# Reading the interface between a minibinder and a short-chain dehydrogenase

The starting design was an 84-residue helical minibinder that laid its second helix across a short-chain dehydrogenase from Actinomycetes.

Target sequence: MSRVSLEGQVAVVTGAARGVGELLARKLSARGAKIALVGLEPDALKQVSERLHGDSDHWYADVTDHEAMARVAAEVKERFGKVDIVVANAGVAGGGPFADSDPQVWRRVVEVNLIGSAVTARAFLPLLQESRGYLLQIASLAAITPAPMMTAYCASKAGVEAYAHCLRAEVGHQGVRVGVGYLSWTDTDMVRGADQDEVMRELRQRLPWPANKTYPLGPAVDRIVAGIERRSAHVYGQGWLRGMQGVRGYLPGLIGTVGQREMRRFAPRLQGMRTGLVGAGGSADEETKATQRS

Starting binder sequence: GIETLKAQIKTDTEIIGTLTAEYNTLTAALKEAKDRARREGASPEIKALIAALEGAIQTVEVKLFVFNRLRMTHEALLEHAERQ

In silico complex, binder last:
């Protein structure tokens, strides 16, 4: 697929305040795109917007709020005249044994990652139909291979992958391209936060190489930008993830066996373990939930 | 049985060793090709070599993931069988 010039194109990036979303916005802007930054951290989004060299603006919205996202889509259209690219990158993680997890945190992970991705697509799809544009849904290695203690995250990212393939089949005749992005452990606040827990760090280190590596953010985002330029159906932040598609059908059985051993080893240290939401949207979401409960 | 699992683990380990050596050889070759591209310019031939090396490395990485996971599975099964 030939590369599409990004000069003058309008790109919407959710979860744009930090990590993958922030760097993606910066690299797309450097390629001449106008950037609409969306997320739950208005001060951080403003700072990202001010640091971009090109035309940009920012919006505060929860991606799970369909009315707010519809308003954002209308305001982005008014501000920039069109929308050519939408990257549904907003996401949170929550970990720990399923049986001990807070059901509200578990539900929220699925809501942000899966429902929020669909709400984002619904809000912007009419504009992408007008532009014959591109929707990129950020999934994960977790969509390809399950992991213990990450039931909500794996379920949500597998759901994002499945739903995006369905949508791609539905809208291709209208000129809209839909892609799925995959990342392994990438050096972000989310991963660094998870590594502060000694048990989670040890569990990650016991994953088979190269699944236990932390990858630099820059090269991963470079590959995402290249995939956007090609309107690719699949975008891989690390190249080996592409090959994993060929073996993914065998993985649940193998992981189930090893996972049982690993859980037995760590069971005494996992008793009562809980984590809150992790990632750029997770901290802001916890603050919002606390305000709503008060 | 136990002897079959031990033999499988030995075979897994030999395969992982061979793949690791291949990975190291390929990554060294990729570094050299990229250094040449920086010194001499990225001719179509150098670009093709880099792409081929990157593809080969990615294939070995997937194989290493699979055989590392398979060895872990055989080890877990052996551990279970020895407890019986």
């Amino acid at each position: 697929m030939s590369r599409v010039s990004l000069e003058g194109q309008v790109a919407v990036v959710t979860g744009a305040a930090r990590g993958v979303g922030e760097l993606l916005a910066r690299k797309l802007s450097a390629r001449g795109a106008k950037i609409a930054l969306v997320g739950l951290e208005p001060d951080a989004l403003k700072q990202v917007s001010e640091r971009l060299h090109g035309d940009s603006d920012h919006w505060y919205a929860d991606v799970t709020d369909h009315e707010a996202m519809a308003r954002v889509a209308a305001e982005v259209k008014e501000r920039f005249g069109k929308v050519d690219i939408v990257v549904a990158n907003a996401g949170v993680a929550g970990g720990g044994p399923f049986a001990d997890s807070d059901p509200q945190v578990w539900r929220r992970v699925v809501e942000v990652n899966l429902i929020g991705s669909a709400v984002t697509a619904r809000a912007f799809l009419p504009l992408l139909q007008e532009s014959r544009g591109y929707l990129l849904q950020i999934a994960s290695l977790a969509a390809i291979t399950p992991a213990p203690m990450m039931t909500a995250y794996c379920a949500s990212k597998a759901g994002v992958e499945a739903y995006a393939h369905c949508l791609r089949a539905e809208v291709g005749h209208q000129g809209v391209r839909v892609g799925v992005g995959y990342l392994s452990w990438t050096d972000t606040d989310m991963v660094r936060g998870a590594d502060q827990d000694e048990v989670m760090r040890e569990l990650r280190q016991r994953l088979p190489w190269p699944a236990n590596k932390t990858y630099p953010l820059g090269p991963a985002v470079d590959r995402i930008v290249a995939g956007i330029e090609r309107r690719s159906a699949h975008v891989y932040g690390q190249g080996w993830l592409r090959g994993m598609q060929g073996v993914r059908g065998y993985l649940p059985g193998l992981i189930g066996t090893v996972g049982q051993r690993e859980m037995r080893r760590f069971a005494p240290r996992l008793q009562g373990m809980r984590t809150g939401l992790v990632g750029a949207g997770g901290s802001a979401d916890e603050e919002t939930k606390a305000t709503q409960r008060s | 049985g136990i002897e079959t699992l031990k033999a499988q683990i030995k075979t897994d380990t030999e395969i992982i060793g061979t793949l690791t050596a291949e990975y190291n050889t390929l990554t060294a070759a990729l570094k050299e090709a990229k250094d040449r591209a920086r010194r001499e310019g990225a001719s179509p031939e150098i670009k093709a070599l880099i792409a081929a090396l990157e593809g080969a490395i990615q294939t070995v990485e997937v194989k290493l993931f699979v055989f590392n996971r398979l060895r872990m599975t055989h080890e877990a099964l052996l551990e279970h069988a020895e407890r019986q």

Residues numbered above 200 belong to the target, and all others named here belong to the binder. At the centre of the interface, the binder's Phe65 sat between a target loop, Pro208 to Ala211, and the helical residues Trp240, Met244 and Leu251. Farther along, helix 2 crossed Leu254, Thr257 and Val258 and ended near Arg261 and Arg264. Helix 1 reached the target through Tyr23.

All structures and outcomes here were computed, and none was measured in a laboratory. Each variant was compared with the template, the best design up to that point.

## 1. Asn68 to Leu and Leu70 to Phe

In helix 2, Asn68 rested against Pro208 and hydrogen-bonded to the backbone of Trp209, while Leu70 only grazed Leu254. The variant was a far poorer predicted binder and could not be placed reliably on the target. Leucine's side chain cannot form that hydrogen bond, a plausible cause, although the mutations were not tested separately.

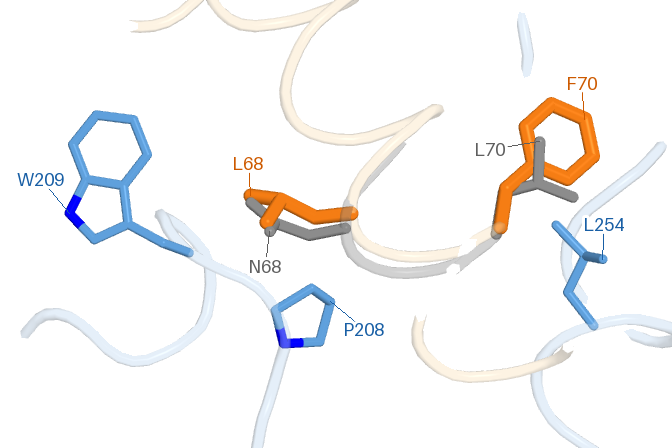
Asn68 to Leu and Leu70 to Phe, overlaid on the template's pose, with old side chains gray, new ones orange, and the target's Pro208, Trp209 and Leu254 blue. Only one of the repeated predictions is pictured each time, with dashes for its possible hydrogen bonds; the discussion ignores those that don't recur across predictions.

## 2. Thr73 to Ile

Thr73 lay against Leu254 and Thr257. Predicted binding was much weaker with isoleucine, and no dependable pose emerged. The larger side chain may not have fitted so close to the target helix.

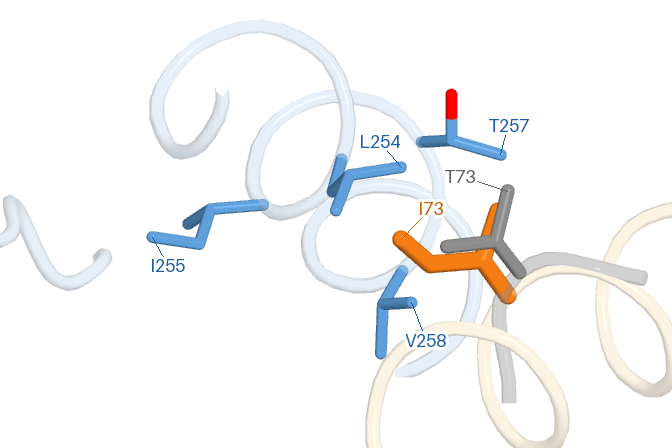
Thr73 to Ile, overlaid on the template's pose beside the target's Leu254, Ile255, Thr257 and Val258.

## 3. Glu61 to Met and His80 to Glu

Glu61 touched Trp209, Pro210 and Trp240, whereas His80, near the end of helix 2, had no lasting contact. This variant was a better predicted binder and became the template. Met61 kept those neighbours and added Tyr215, Phe65 gained Pro210, and Glu80 merely brushed Arg264. A flexible, nonpolar methionine probably suited these rings better than a carboxylate, which is costly to remove from water, though Glu80 may also have contributed.

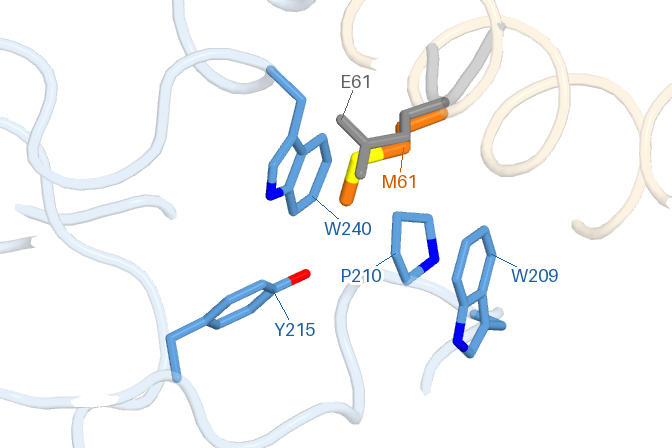
Glu61 to Met among the target's Trp209, Pro210, Tyr215 and Trp240.

## 4. Tyr23 to Val

Tyr23 reached from helix 1 to Trp209. The mutation was predicted to be damaging. Val23 still touched Trp209, and Arg69 picked up Ile255, so the contacts alone did not explain the loss. A small valine may have covered the tryptophan less fully.

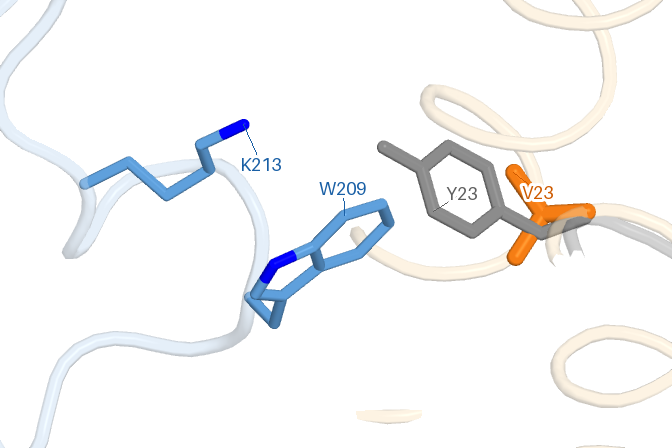
Tyr23 to Val with the target's Trp209 and Lys213.

## 5. Phe65 to Leu, Met72 to His and Glu79 to Asp

Phe65 filled the central hydrophobic site, Met72 touched Pro208 and Val258, and Glu79 leaned on Arg261. Together the mutations were predicted to be severely damaging, and the binder's placement became uncertain. Losing the well-surrounded aromatic ring was a likely cause, but its effect was not isolated.

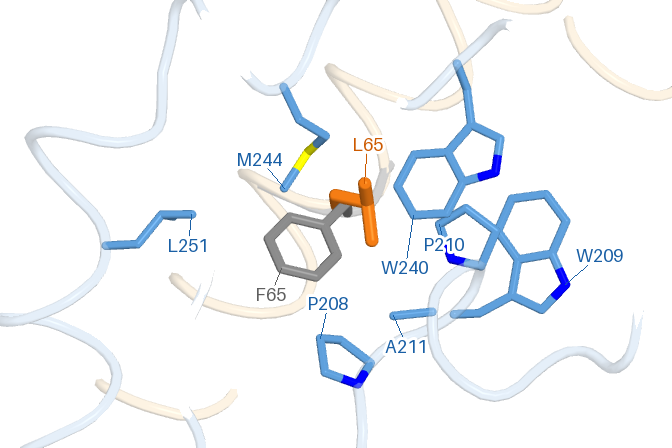
Phe65 to Leu, overlaid on the template's pose among target residues including Pro208, Trp209, Trp240, Met244 and Leu251.

## 6. Glu75 to Asp

In the template, Glu75 formed a salt bridge with Arg261. Shortening it was predicted to be tolerated, without a gain, so the template stood. Asp75 scarcely reached the arginine, suggesting that this bridge contributed little.

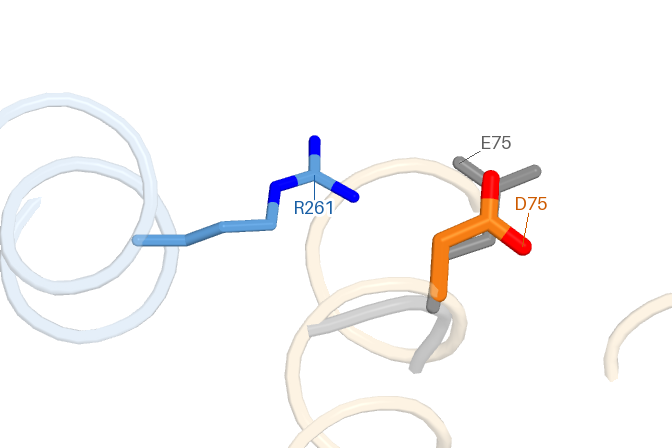
Glu75 to Asp beside the target's Arg261.

## 7. Gln58 to Asp

Gln58 lay against Gly239 and Trp240 at one end of the interface. Predicted binding was stronger with aspartate, which was carried forward. Asp58 retained both contacts and added a hydrogen bond to the backbone of Trp240. Backbone NH groups near the start of a helix often lack partners, and a short carboxylate plausibly satisfied one here.

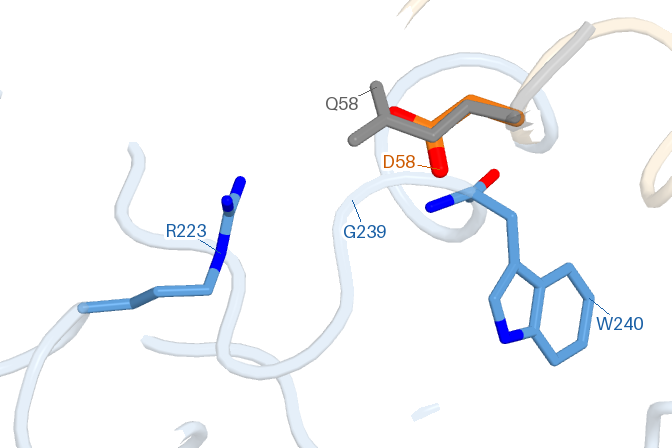
Gln58 to Asp with the target's Arg223, Gly239 and Trp240.

## 8. Arg69 to Leu, Met72 to Gln and Thr73 to Val

Arg69 lay across Pro208, Leu254 and Ile255, and Met72 touched Pro208 and Val258. Thr73 met Leu254 and Thr257 and hydrogen-bonded to the Leu254 backbone. The result was a better predicted binder, and all three mutations entered the template.

Leu69 kept the arginine's nonpolar neighbours. Gln72 stayed on Val258 and hydrogen-bonded to the backbone of Arg206. Val73 gave up threonine's hydrogen bond but added Val258, and Leu70 settled against Leu254. Removing a charge from a hydrophobic patch probably helped, though the credit could not be divided. Valine, unlike isoleucine, also preserved threonine's size.

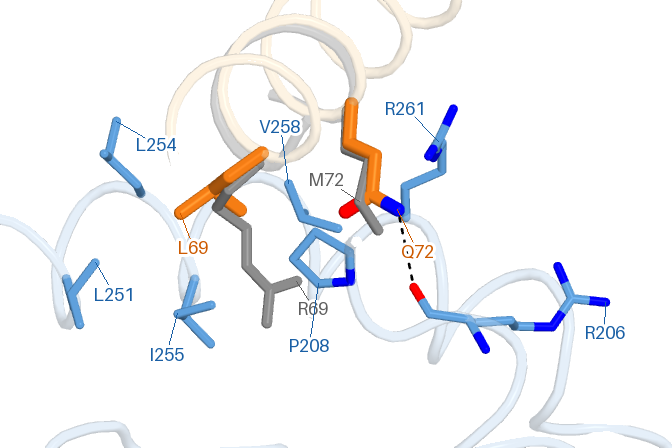
Arg69 to Leu and Met72 to Gln with target residues including Arg206, Pro208, Leu254, Ile255 and Val258.

## 9. Met61 to Trp, Phe65 to Leu and Gln72 to Glu

Met61 and Phe65 both lay between the target loop and Trp240, while Gln72 bonded to the Arg206 backbone. Predicted binding became far weaker. Trp61 traded Trp209 for Lys213. Leu65 lost Ala211, Trp240 and Leu251, along with the main-chain hydrogen bond to Trp209. Glu72 left Arg206 for a salt bridge with Arg261, and Leu70 came off Leu254. Both variants carrying Leu65 fared badly, which pointed to an underfilled centre without proving it.

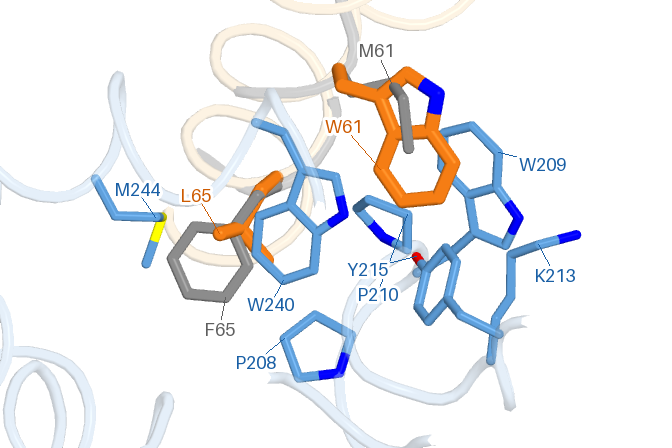
Phe65 to Leu and Met61 to Trp with target residues including Trp209, Pro210, Lys213, Trp240 and Met244.

## 10. Leu69 to Val, Glu79 to Trp and Arg83 to Val

Leu69 covered Pro208, Leu254 and Ile255, Glu79 formed a salt bridge with Arg261, and Arg83 sat against the similarly charged Arg264. The combination made a poorer predicted binder. Val69 fell short of Ile255, Trp79 touched Arg261 and Arg264 without a salt bridge, and Val83 made no steady contact. The lost packing or charge pairing may have outweighed any relief from repulsion.

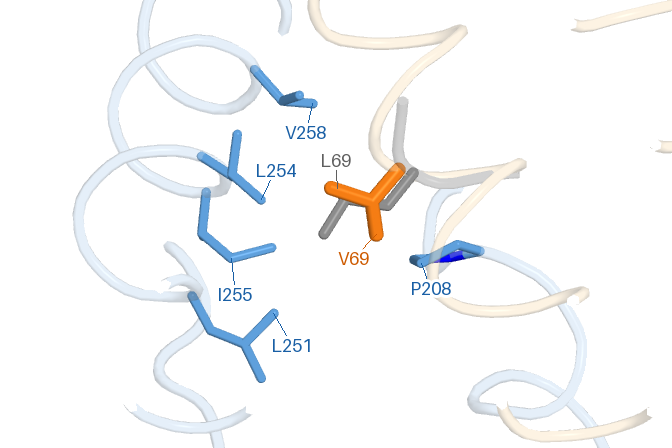
Leu69 to Val near the target's Pro208, Leu251, Leu254, Ile255 and Val258.

## 11. Gln8 to Leu, Ala21 to Lys and Val73 to Ala

Gln8 and Ala21, in helix 1, lay outside the interface, while Val73 touched Leu254, Thr257 and Val258. Predicted binding was about the same, and the template was retained. Leu8 and Lys21 stayed clear of the target, Ala73 kept only Thr257, and Leu70 lost Leu254. Position 73 thus seemed to accept a smaller side chain more readily than a larger one, although isoleucine had been tested on a different template.

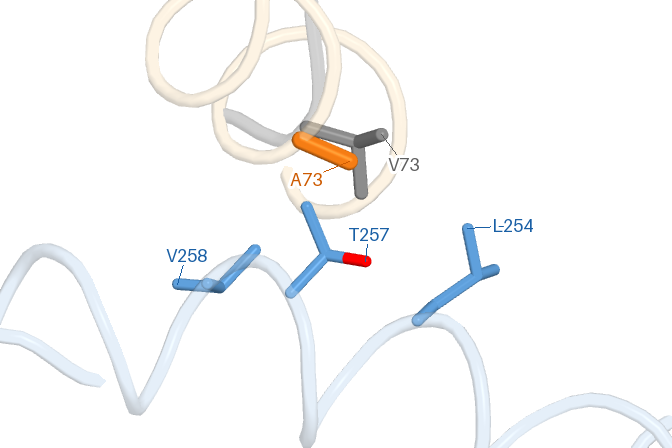
Val73 to Ala beside the target's Leu254, Thr257 and Val258.

## 12. Leu69 to Lys

Leu69 occupied the patch formed by Pro208, Leu254 and Ile255. This single mutation was predicted to be highly damaging. Lys69 kept Pro208 and Leu254 but lost Ile255. Its charge was probably poorly accommodated on this nonpolar surface, consistent with the gain in variant 8, where an arginine was removed.

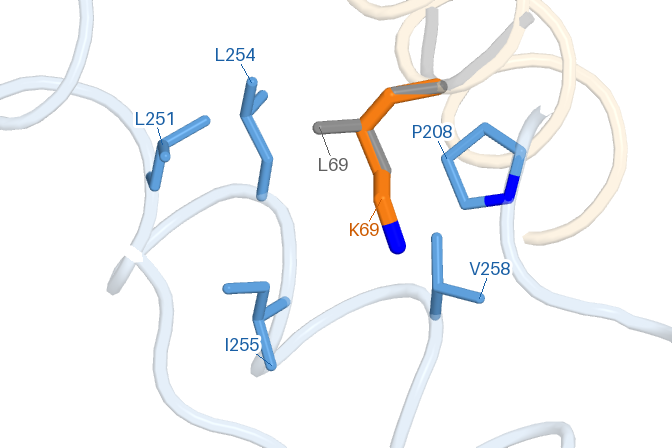
Leu69 to Lys near the target's Pro208, Leu251, Leu254, Ile255 and Val258.

## 13. Met61 to Phe

Met61 nestled among Trp209, Pro210, Tyr215 and Trp240. With phenylalanine, predicted binding was weaker. Phe61 had the same partners, but nearby Phe65 lost Pro210. The rigid ring may have disturbed packing to which methionine could adapt.

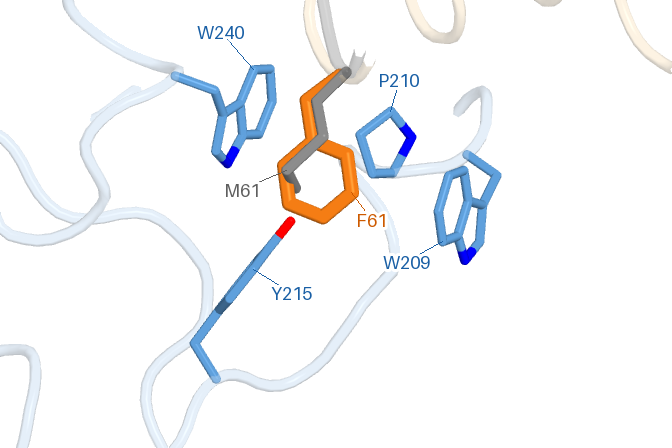
Met61 to Phe among the target's Trp209, Pro210, Tyr215 and Trp240.

## 14. Glu22 to Ile and Glu79 to Asp

Glu22, in helix 1, had no stable target partner, and Glu79 paired with Arg261. The mutations were predicted to be tolerated but brought no advantage and were not kept. Ile22 remained off the interface, and Asp79 preserved the salt bridge. This made Asp79 an unlikely cause of the loss in variant 5.

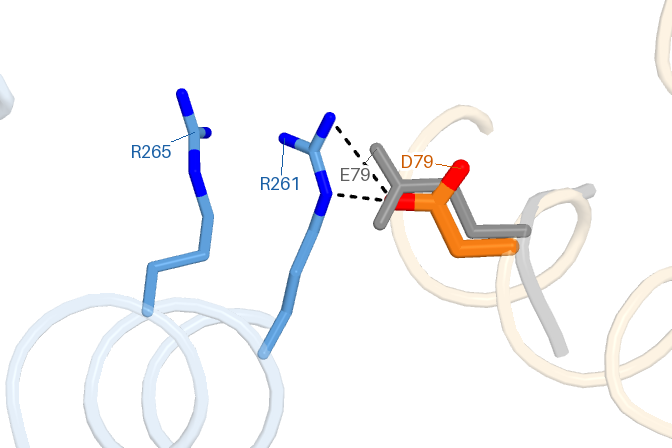
Glu79 to Asp with the target's Arg261 and Arg265.

## 15. Glu82 to Arg

Glu82, near the binder's C-terminus, made no persistent target contact. Reversing its charge left predicted binding essentially unchanged, and the template stood. Arg82 found no partner either, which probably explained the indifference.

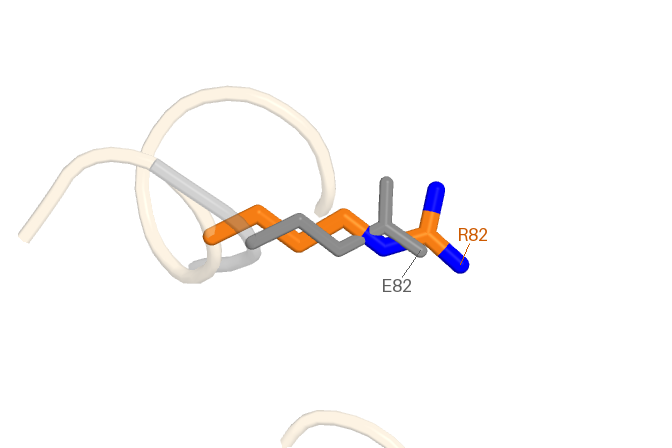
Glu82 to Arg, with no target residue near enough to draw.

## 16. Gln8 to Leu, Gly17 to Ser and Ala28 to Lys

None of these helix 1 residues steadily touched the target. The variant was neither a better nor a poorer predicted binder and was not carried forward. The new side chains also stayed out of the interface, presumably leaving it undisturbed.

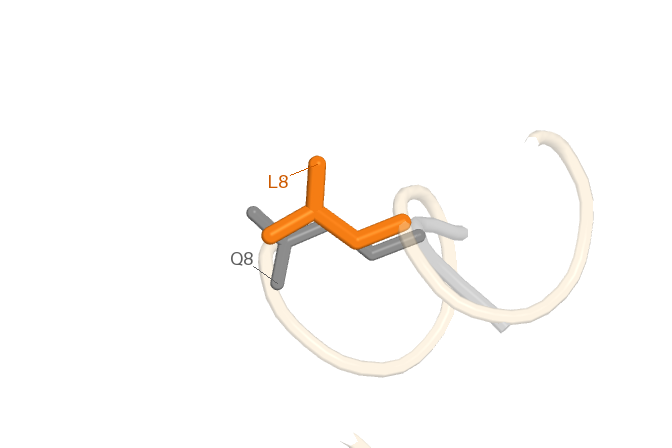
Gln8 to Leu, with no target residue close enough to show.

## What the predictions favored

The best design was variant 8, a far better predicted binder than the start. It carried Gln58 to Asp, Glu61 to Met, Arg69 to Leu, Met72 to Gln, Thr73 to Val and His80 to Glu.

Final binder sequence: GIETLKAQIKTDTEIIGTLTAEYNTLTAALKEAKDRARREGASPEIKALIAALEGAIDTVMVKLFVFNLLRQVHEALLEEAERQ

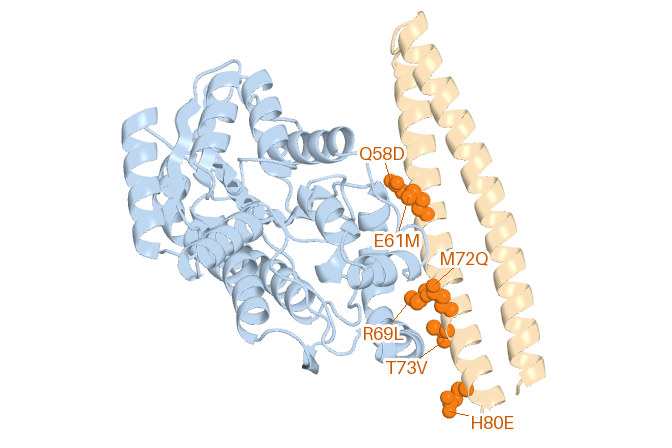
The final complex, with the target pale blue, the binder pale orange, and side chains that differ from the start as orange spheres.

The predictions favored a closely fitted nonpolar face on helix 2: flexible methionine at 61, phenylalanine at 65, leucine at 69 and a small residue such as valine or alanine at 73, supported by Tyr23 from helix 1. Around it, they favored polar side chains that hydrogen-bonded to the target's backbone: Asp58 to Trp240, Asn68 to Trp209 and Gln72 to Arg206. The evidence for positions 65, 68 and 72 came only from combined mutations.

Shortening the acids at 75 and 79, opposite Arg261, mattered little, as did the changes tested solely outside the interface. The predictions argued against a positive charge at 69, an aromatic ring at 61, isoleucine at 73 and valine at 23, and, less certainly, against leucine at 65 or 68.